# Computed mutations at the interface of an antibody Fv and a bacterial thioesterase domain

The target is a thioesterase domain-containing protein from Bacteria. The site poses a mixed chemical problem. Leu59, Tyr62, Ala63 and Leu64 on a target helix, together with Ile19 and Ile22 on a strand, offer greasy surface. Close by, Asp66 and Asp68 give a loop negative charge, while Arg26, Glu70 and Arg99 add further charges and His24 a polar ring. A binder must cover the first kind of surface without leaving the second unanswered.

Target sequence: MNANEMGKGTLLEVLGIEITEIGHGRVVATMPVDHRTHQPFGLLHGGASVALAETVASLGAYALVDQDTESVAGLEINANHVRPVRSGTVTATGTVLHRGRTTMVWDIRIVDDQQRLVCVSRCTIAIIKKS

The binder is an antibody Fv, its heavy and light variable domains written VH and VL. Residues are numbered sequentially along each chain, not by an antibody scheme.

Starting binder, the first reference: VH: QVQLQQSGPGLVKPSGTLSLTCAVSGASGSVGGELSWVRQSPGRGLEWIGGIIIKIWINYSPSLKSRVTMSVDQPKNQFSLHLTSVTAADTAVYYCARFTSDGEYWGQGTLVTVSS VL: DIQLTQSPSSLSVSVGDRVTITCRASQAIGNSLAWYQQKPGKAPKLLLYAANLLLSGVPSRFSGSGSGTDFTLTISSLQPEDFATYYCQHSYSNYFFGGGTKVEIK

Structure prediction before any mutation:
């Protein structure tokens, strides 16, 4: 029922990540820009953006598999940080670009409160059969 | 292969509750993936009712949200639709479906008529 | 709410024809669009999602393209079993279906 309940006691809670939409190869989540996610000079930490992107990609991939017989794990993530943010909220939208037999490729775009691009990310997710 | 079998009454009185169940069976048949209900009425085409991903997410059509509940019985490999306070406008063929990125399976469809 | 407008509403075509169906969203939806095929008396069948990702078992003559507001389903060489009604559906926010495009024999 509640992906945000699953995030309690995890890095998602520490960073204030909130899942707002899940469906058909698309996930949306928010993350605050404050002391939890700042880098030392008071800008949104690039690593926090990557954690948000990985969360979105991993959850989206998990939603697309048969959770009774399969699980997912991140293999690789990359990101380009293209706009500094000092406060407010960022929103990540992840969409699936490719579904192979054992992997998925996800595209993640993170925007600020004015819908300006903050981060572009690509994440490869492994699909793992359960024993 | 995965099969979805629908059951439930085909006639419901106005102001009553429409209740349908979908049973998932076959090799590797399970309620994993995204479980959904869709309806189709003459002249209005296809309408998504809601979807559920077990323990992760539930989403309902905004126009039906106040009247709809979906549930899953994992031990029985079944999921259900309940739509309350029905009117003639809810008369439709109702379909259940199970979606994963590897494929989608549909139930056979159930015509539900709302009539006194 | 995000509305989907399909065009044309119907097509009369021959086996072997290249068929193109369009779906236009009332606002940008990225690639969050699916295409379904439905034959009379049958449940819909998902052909592709995320604008261009074909499901396993769907013939390669089907393809999807587009992003943002304008999307296209193409059948490169129509086969007898492809006469059906085709629906688009977005999964961006409210999961609405388009009104359908009936592909029928000329």
């Amino acid at each position: 029922m509640n992906a945000n309940e699953m995030g309690k006691g995890t890095l998602l809670e520490v960073l204030g990540i909130e899942i707002t939409e899940i469906g058909h190869g698309r996930v949306v989540a928010t993350m605050p820009v404050d002391h939890r996610t700042h880098q030392p000079f008071g800008l949104l930490h690039g690593g926090a953006s990557v954690a948000l992107a990985e969360t979105v990609a991993s959850l989206g991939a998990y939603a697309l598999v048969d959770q009774d017989t399969e699980s997912v794990a991140g293999l690789e993530i990359n990101a380009n940080h293209v706009r500094p943010v000092r406060s407010g909220t960022v929103t990540a939208t992840g969409t699936v670009l490719h579904r192979g037999r054992t992997t998925m490729v996800w595209d993640i775009r993170i925007v600020d409160d004015q819908q300006r691009l903050v981060c572009v990310s690509r994440c490869t997710i492994a699909i793992i059969k359960k024993s | 292969q995965v099969q979805l079998q629908q059951s439930g009454p085909g006639l419901v009185k106005p102001s009553g509750t429409l209740s349908l169940t979908c049973a998932v069976s076959g090799a590797s048949g399970s309620v994993g993936g995204e479980l959904s209900w869709v309806r189709q009425s003459p002249g209005r085409g296809l309408e998504w009712i809601g979807g559920i991903i077990i323990k992760i997410w539930i989403n309902y059509s905004p126009s039906l949200k106040s009247r709809v509940t979906m549930s899953v019985d994992q031990p029985k490999n079944q999921f259900s639709l309940h739509l309350t306070s029905v009117t003639a406008a809810d008369t439709a063929v109702y379909y259940c479906a199970r979606f994963t990125s590897d494929g989608e399976y549909w139930g056979q469809g159930t015509l539900v008529t709302v009539s006194s | 709410d995000i509305q989907l407008t399909q065009s044309p509403s119907s097509l009369s075509v021959s086996v072997g024809d290249r068929v193109t169906i369009t779906c236009r969203a009332s606002q940008a939806i990225g690639n969050s669009l699916a295409w379904y095929q439905q034959k009379p008396g049958k449940a819909p069948k998902l052909l592709l999602y995320a604008a261009n990702l074909l499901l396993s078992g769907v013939p390669s003559r089907f393809s999807g393209s587009g992003s943002g507001t304008d999307f296209t389903l193409t059948i490169s060489s129509l086969q007898p079993e492809d006469f059906a009604t085709y629906y688009c559906q977005h999964s961006y926010s409210n999961y609405f279906f388009g009104g359908g495009t009936k592909v029928e024999i000329k």

In the starting model, VH Ile53, Ile56 and Trp57 cover the helix and strand, VH Ser30 and Arg98 face the acidic loop, and VL Leu53 and Tyr92 reach the outer strands. Structures and outcomes alike are computational predictions, judged at the binding interface, and none is measured. Each candidate is compared with the reference current at that point.

1. Incorporating L53N into VL is predicted to reduce affinity severely, and the reference stays unchanged. In the reference, Leu53 in CDR-L2 packs against target Val96 and Leu97. Asn53 replaces that packing with a side-chain hydrogen bond to the backbone of Leu97. Elsewhere, VH Ser101 loses its hydrogen bonds to the Leu64 backbone and to Arg99. A likely reason is that a polar amide is a poor substitute for a greasy side chain beside valine and leucine.

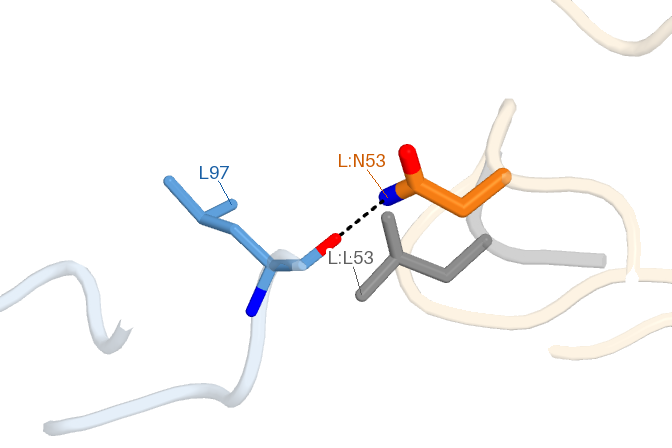
VL L53N beside target Leu97, with the old binder laid onto the new pose; the old side chain is gray, the new one orange and the target blue. Dashes in these pictures mark polar contacts in a single prediction; the discussion ignores those that don't recur across predictions.

2. With G33P and F99Y installed together in VH, the binder is expected to prove an inferior one, so the reference is kept. Gly33 in CDR-H1 gives a backbone hydrogen bond to target Gln67, whereas Pro33 rests on Val65 and Asp66 instead. Phe99 in CDR-H3 packs on His24 and Leu64, but Tyr99 holds no steady contact. VH Ser30 also loses its hydrogen bond to Asp66. The loss of aromatic packing may contribute, although the pair is not separated and neither mutation can be blamed alone.

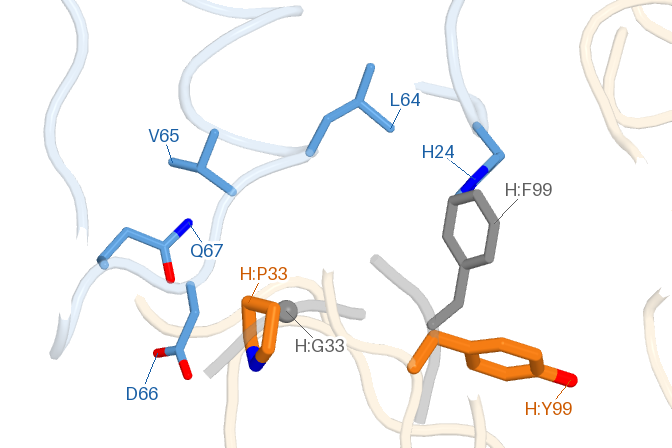
VH G33P and F99Y, with target His24, Leu64, Val65, Asp66 and Gln67.

3. Binding of the target after E34I and I56L, both in VH, is predicted to improve, and this candidate becomes the reference. Glu34 in CDR-H1 hydrogen-bonds to target His24; Ile34 packs on the same residue. In CDR-H2, Ile56 pairs its backbone with Asn2 and Ala3 and packs on Met6 and Tyr62. Leu56 keeps the backbone pairing with Ala3 only, and packs on Ala3, Ile22 and Tyr62. The gain may reflect more greasy contact overall, but the two mutations arrive together and their shares are unknown.

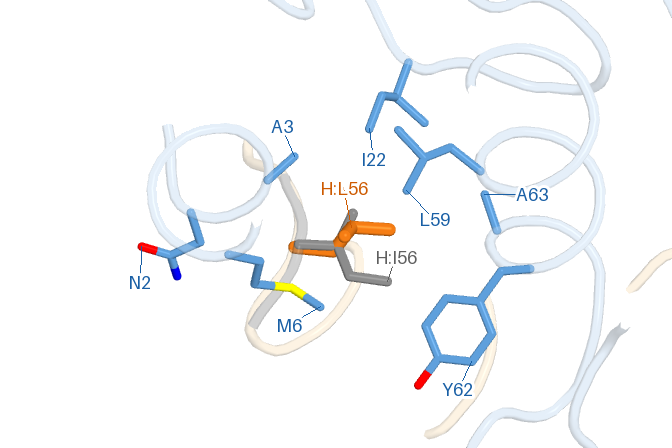
VH I56L, with target Asn2, Ala3, Met6, Ile22, Leu59, Tyr62 and Ala63.

4. Incorporating G32D into VH is predicted to reduce affinity severely, and the reference is retained. Gly32 in CDR-H1 makes only slight contact with target Asp66, Gln67 and Asp68. Asp32 packs on Gln67 and gains a side-chain hydrogen bond to the backbone of Asp68, yet it also brings a negative charge close to both target aspartates. VH Ser30 loses its contacts with the same two residues. Repulsion between like charges probably outweighs the new hydrogen bond.

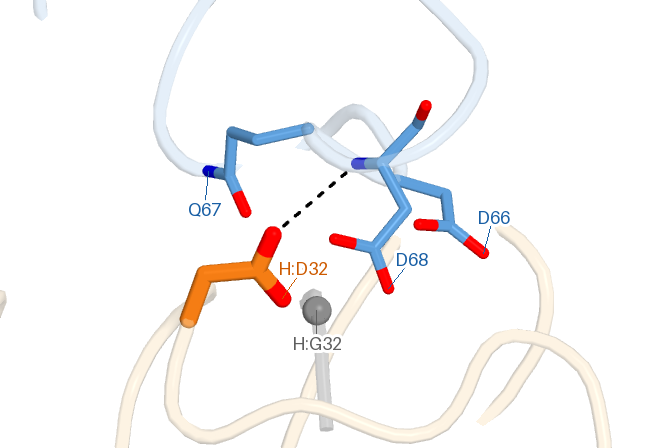
VH G32D, with target Asp66, Gln67 and Asp68.

5. With W57H installed in VH, the binder is expected to prove far inferior, and the reference stands. Trp57 in CDR-H2 spreads over target Met1, Ala3, Ile19, Thr20, Glu21 and Ile22. His57 touches only Glu21 and Ile22, and a new contact between VH Leu56 and Met6 does not make up the difference. The probable cause is size and polarity: the imidazole ring is smaller than indole and less greasy, so it covers less of this surface.

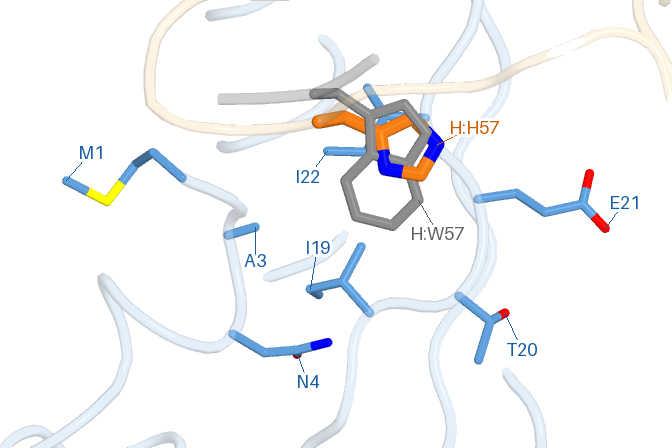
VH W57H, with target Met1, Ala3, Asn4, Ile19, Thr20, Glu21 and Ile22.

6. Binding of the target after A50W in VL is predicted to deteriorate severely, leaving the reference in place. Ala50 in CDR-L2 makes only light contact with target Val96. Trp50 packs on Gly25, Leu64 and Val96, a clear local gain. Against it, VH Asp102 loses its salt bridge with Arg99, and VH Ser101 loses its packing on Arg99 and its hydrogen bond to the Leu64 backbone. The bulk of the indole may disturb these neighbouring contacts.

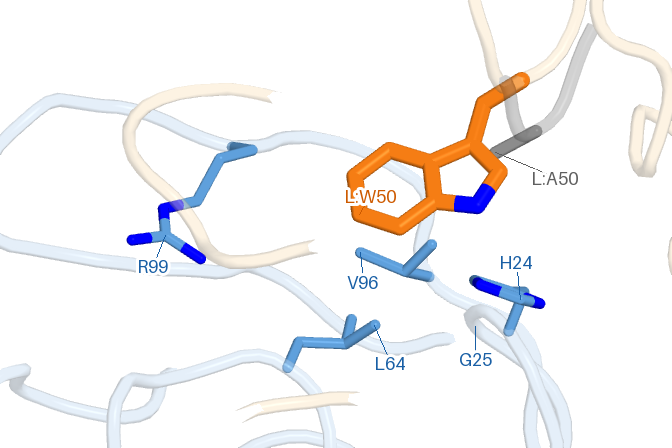
VL A50W, with target His24, Gly25, Leu64, Val96 and Arg99.

7. Incorporating R98T into VH is predicted to reduce affinity, and the reference is not replaced. Arg98 in CDR-H3 forms a salt bridge with target Asp66, while Thr98 makes no steady contact. VH Ser30 loses its contacts with Asp66 and Asp68 as well. New hydrogen bonds appear elsewhere, from VH Asn59 to the Ile22 backbone and from VH Ser101 to Glu70, without rescuing the candidate. The simplest explanation is that neutral threonine cannot answer the aspartate's charge.

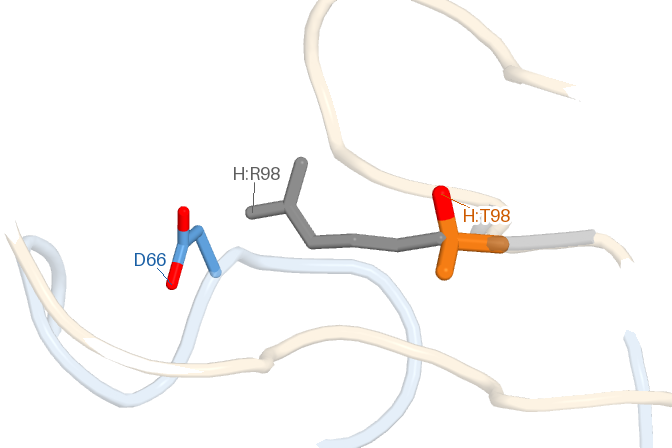
VH R98T, with target Asp66.

8. With K55Q installed in VH, the binder is expected to prove an inferior one, and the reference is kept. Lys55 in CDR-H2 lies at the edge of the interface, in slight contact with target Asn2 and Met6. Gln55 is placed much the same, with Met1 added to its light contacts, and VH Leu56 now packs on Met6. Nothing in these contacts explains the loss.

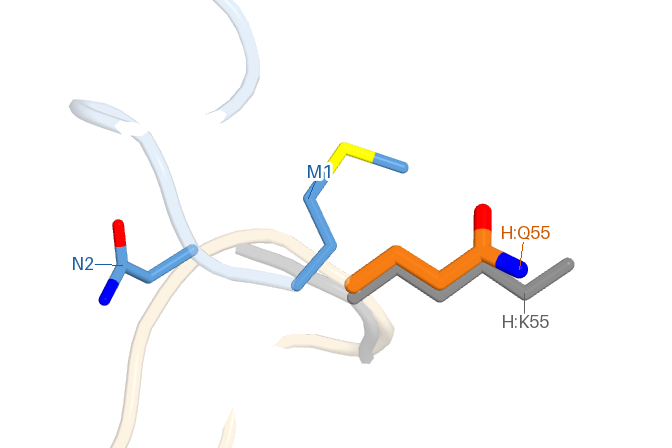
VH K55Q, with target Met1 and Asn2.

9. Binding of the target after S91Q in VL is predicted to improve, and this candidate becomes the reference. Ser91 in CDR-L3 uses its side chain to hydrogen-bond to the backbone of target His24. Gln91 gives up that bond and packs on His24 instead. VH Leu56 meanwhile exchanges contact with Ile22 for contact with Met6. The longer glutamine side chain plausibly covers more of the histidine than serine can.

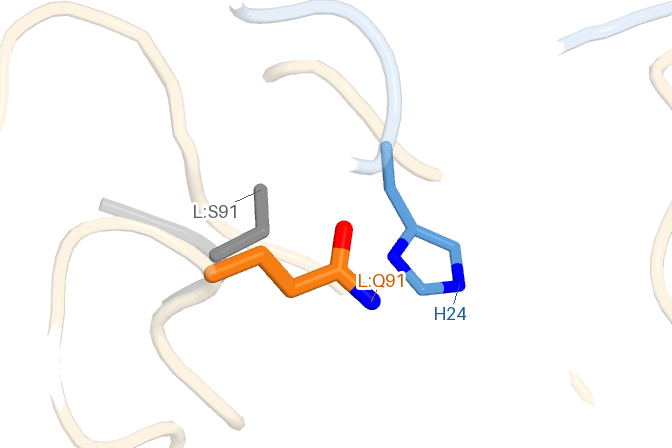
VL S91Q, with target His24.

10. Incorporating S32T into VL is predicted to reduce affinity, so the reference is unchanged. Ser32 in CDR-L1 makes only light contact with target Arg26, and Thr32, larger by one methyl group, packs on it. The one recorded loss is remote: VH Thr100 no longer packs on Val65. The contacts offer no firm explanation, since the mutated position itself appears to gain.

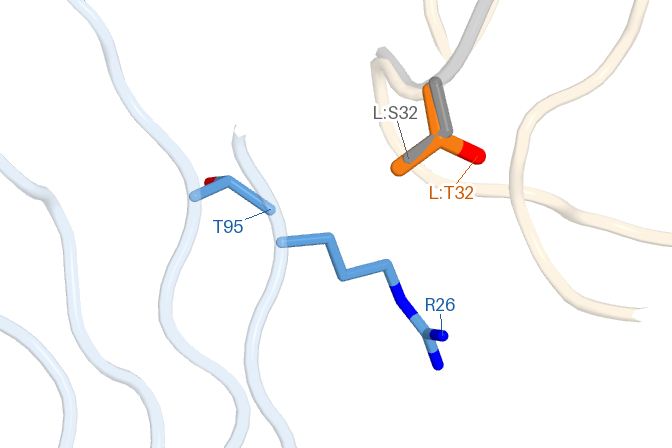
VL S32T, with target Arg26 and Thr95.

11. With I34N installed in VH, the binder is expected to prove an inferior one, and the reference is retained. Ile34 in CDR-H1 packs on target His24. Asn34 keeps that packing and adds a hydrogen bond to the same histidine, yet VH Phe99 loses its contact with Leu64. The cost of placing a polar amide in a largely greasy setting may exceed the value of the added bond.

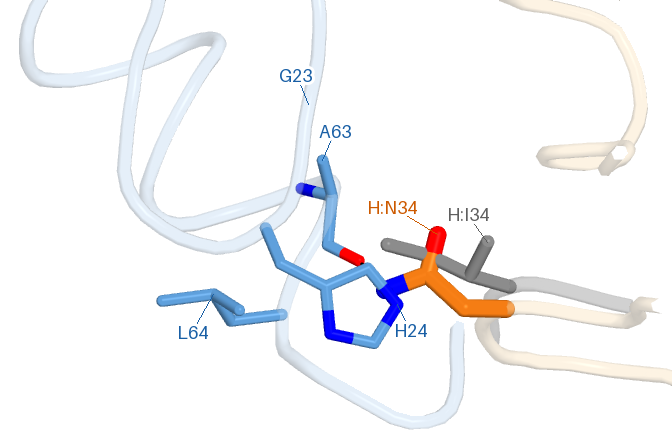
VH I34N, with target Gly23, His24, Ala63 and Leu64.

12. Binding of the target after T100S in VH is predicted to improve, and this candidate becomes the reference. Thr100 in CDR-H3 packs on target Val65 and Asp66, whereas Ser100 makes a side-chain hydrogen bond to the Asp66 backbone. The neighbouring VH Ser101 loses its hydrogen bonds to Leu64 and gains one to Glu70, and VL Tyr95 gains one to the His24 backbone. Serine keeps the hydroxyl and sheds a methyl group, which may ease the fit here.

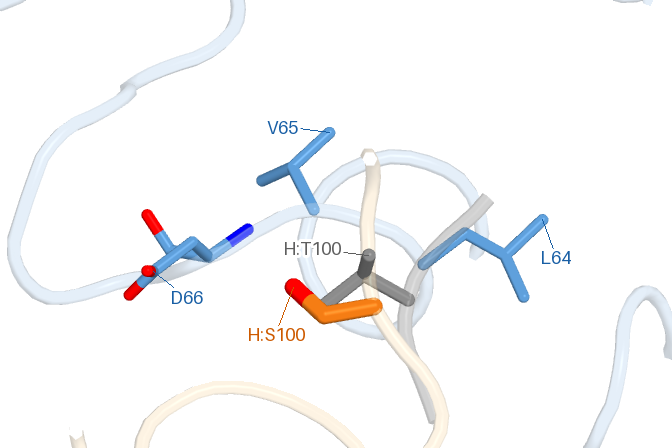
VH T100S, with target Leu64, Val65 and Asp66.

13. Incorporating S101P into VH is predicted to reduce affinity, and the reference stays as it is. Ser101 in CDR-H3 hydrogen-bonds to target Glu70 and Arg99. Pro101 packs on Val65, Asp66 and Arg99 instead, and VH Ser100 loses its hydrogen bond to the Asp66 backbone. The likely problem is that proline has no hydroxyl with which to satisfy the two charged residues.

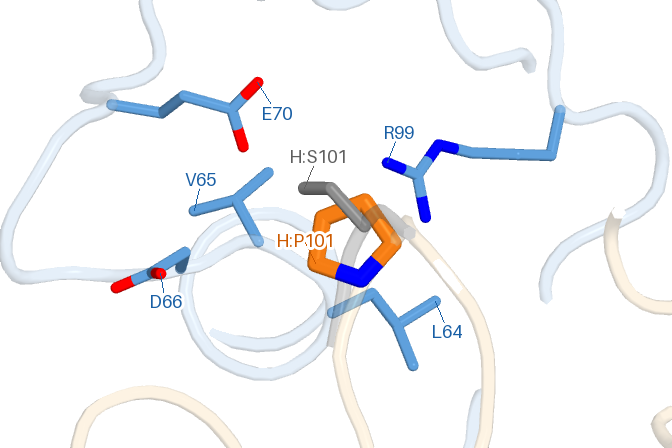
VH S101P, with target Leu64, Val65, Asp66, Glu70 and Arg99.

14. With R98K in VH and L53V in VL installed together, the binder is expected to prove far inferior, and the reference stands. Lys98 preserves the salt bridge with target Asp66. Leu53 packs on Val96, Leu97 and His98, but the shorter Val53 reaches only Arg99. Hydrogen bonds from VH Gln74 to Asp68 and from VH Ser100 to the Asp66 backbone also disappear. Reduced greasy contact at VL position 53 may matter, though the pair leaves the cause unresolved.

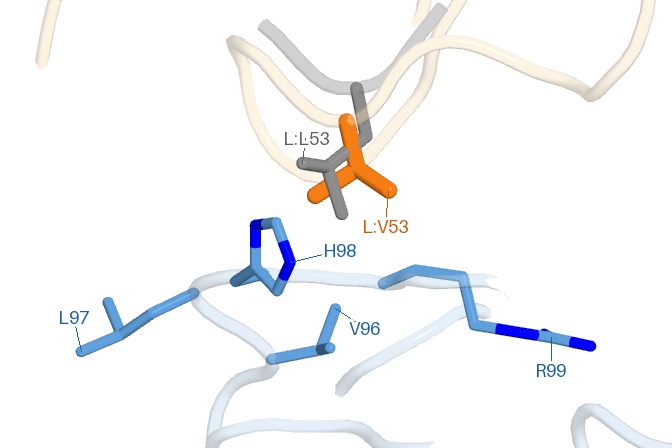
VL L53V, with target Val96, Leu97, His98 and Arg99.

15. Binding of the target after W57L in VH is predicted to deteriorate, and the reference is kept. Trp57 again covers Met1, Ala3, Ile19, Thr20, Glu21 and Ile22, whereas Leu57 packs on Ile22 alone. VH Ile53 and Ile54 gain contacts with Ile22, Tyr62 and Ala63, but VH Leu56 loses Leu59 and Tyr62. Leucine is greasy yet much smaller than tryptophan, so lost coverage is the likely reason.

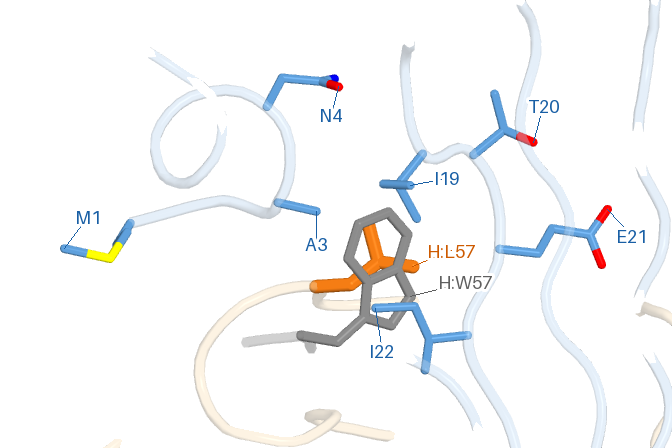
VH W57L, with target Met1, Ala3, Asn4, Ile19, Thr20, Glu21 and Ile22.

The overall best design is therefore the reference from candidate 12, which carries E34I, I56L and T100S in VH and S91Q in VL. It is predicted to be far better than the starting binder, with a confidently modelled interface.

Final binder: VH: QVQLQQSGPGLVKPSGTLSLTCAVSGASGSVGGILSWVRQSPGRGLEWIGGIIIKLWINYSPSLKSRVTMSVDQPKNQFSLHLTSVTAADTAVYYCARFSSDGEYWGQGTLVTVSS VL: DIQLTQSPSSLSVSVGDRVTITCRASQAIGNSLAWYQQKPGKAPKLLLYAANLLLSGVPSRFSGSGSGTDFTLTISSLQPEDFATYYCQHQYSNYFFGGGTKVEIK

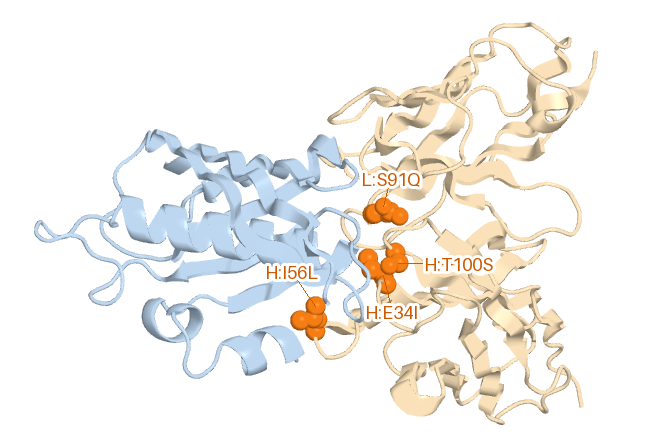
The whole final complex, target pale blue and binder pale orange, with the side chains that differ from the start as orange spheres.

What this target wants from a binder, as far as the predictions favor anything, is broad greasy cover combined with well-placed polar groups. VH position 57 calls for a large, greasy aromatic: tryptophan spans the strand and the N-terminal residues, and neither histidine nor leucine replaces it. VL position 53 favors leucine over asparagine; valine also appears in a losing candidate, but only alongside another mutation. At VH position 34, isoleucine is favored over asparagine, while its advantage over glutamate is seen only together with I56L.

The acidic loop favors a positive charge at VH position 98, where arginine outranks threonine; lysine keeps the salt bridge but is not tested alone. A negative charge at VH position 32 is best avoided. Small hydroxyl residues suit the tip of CDR-H3, with serine favored over threonine at position 100 and over proline at 101. Against target His24, glutamine is favored over serine at VL position 91.

Added contact is not enough in itself. Tryptophan at VL position 50 and threonine at VL position 32 both gain local packing and still lose ground, so a new side chain should be judged by what happens across the whole interface. The preference for lysine over glutamine at VH position 55 remains unexplained.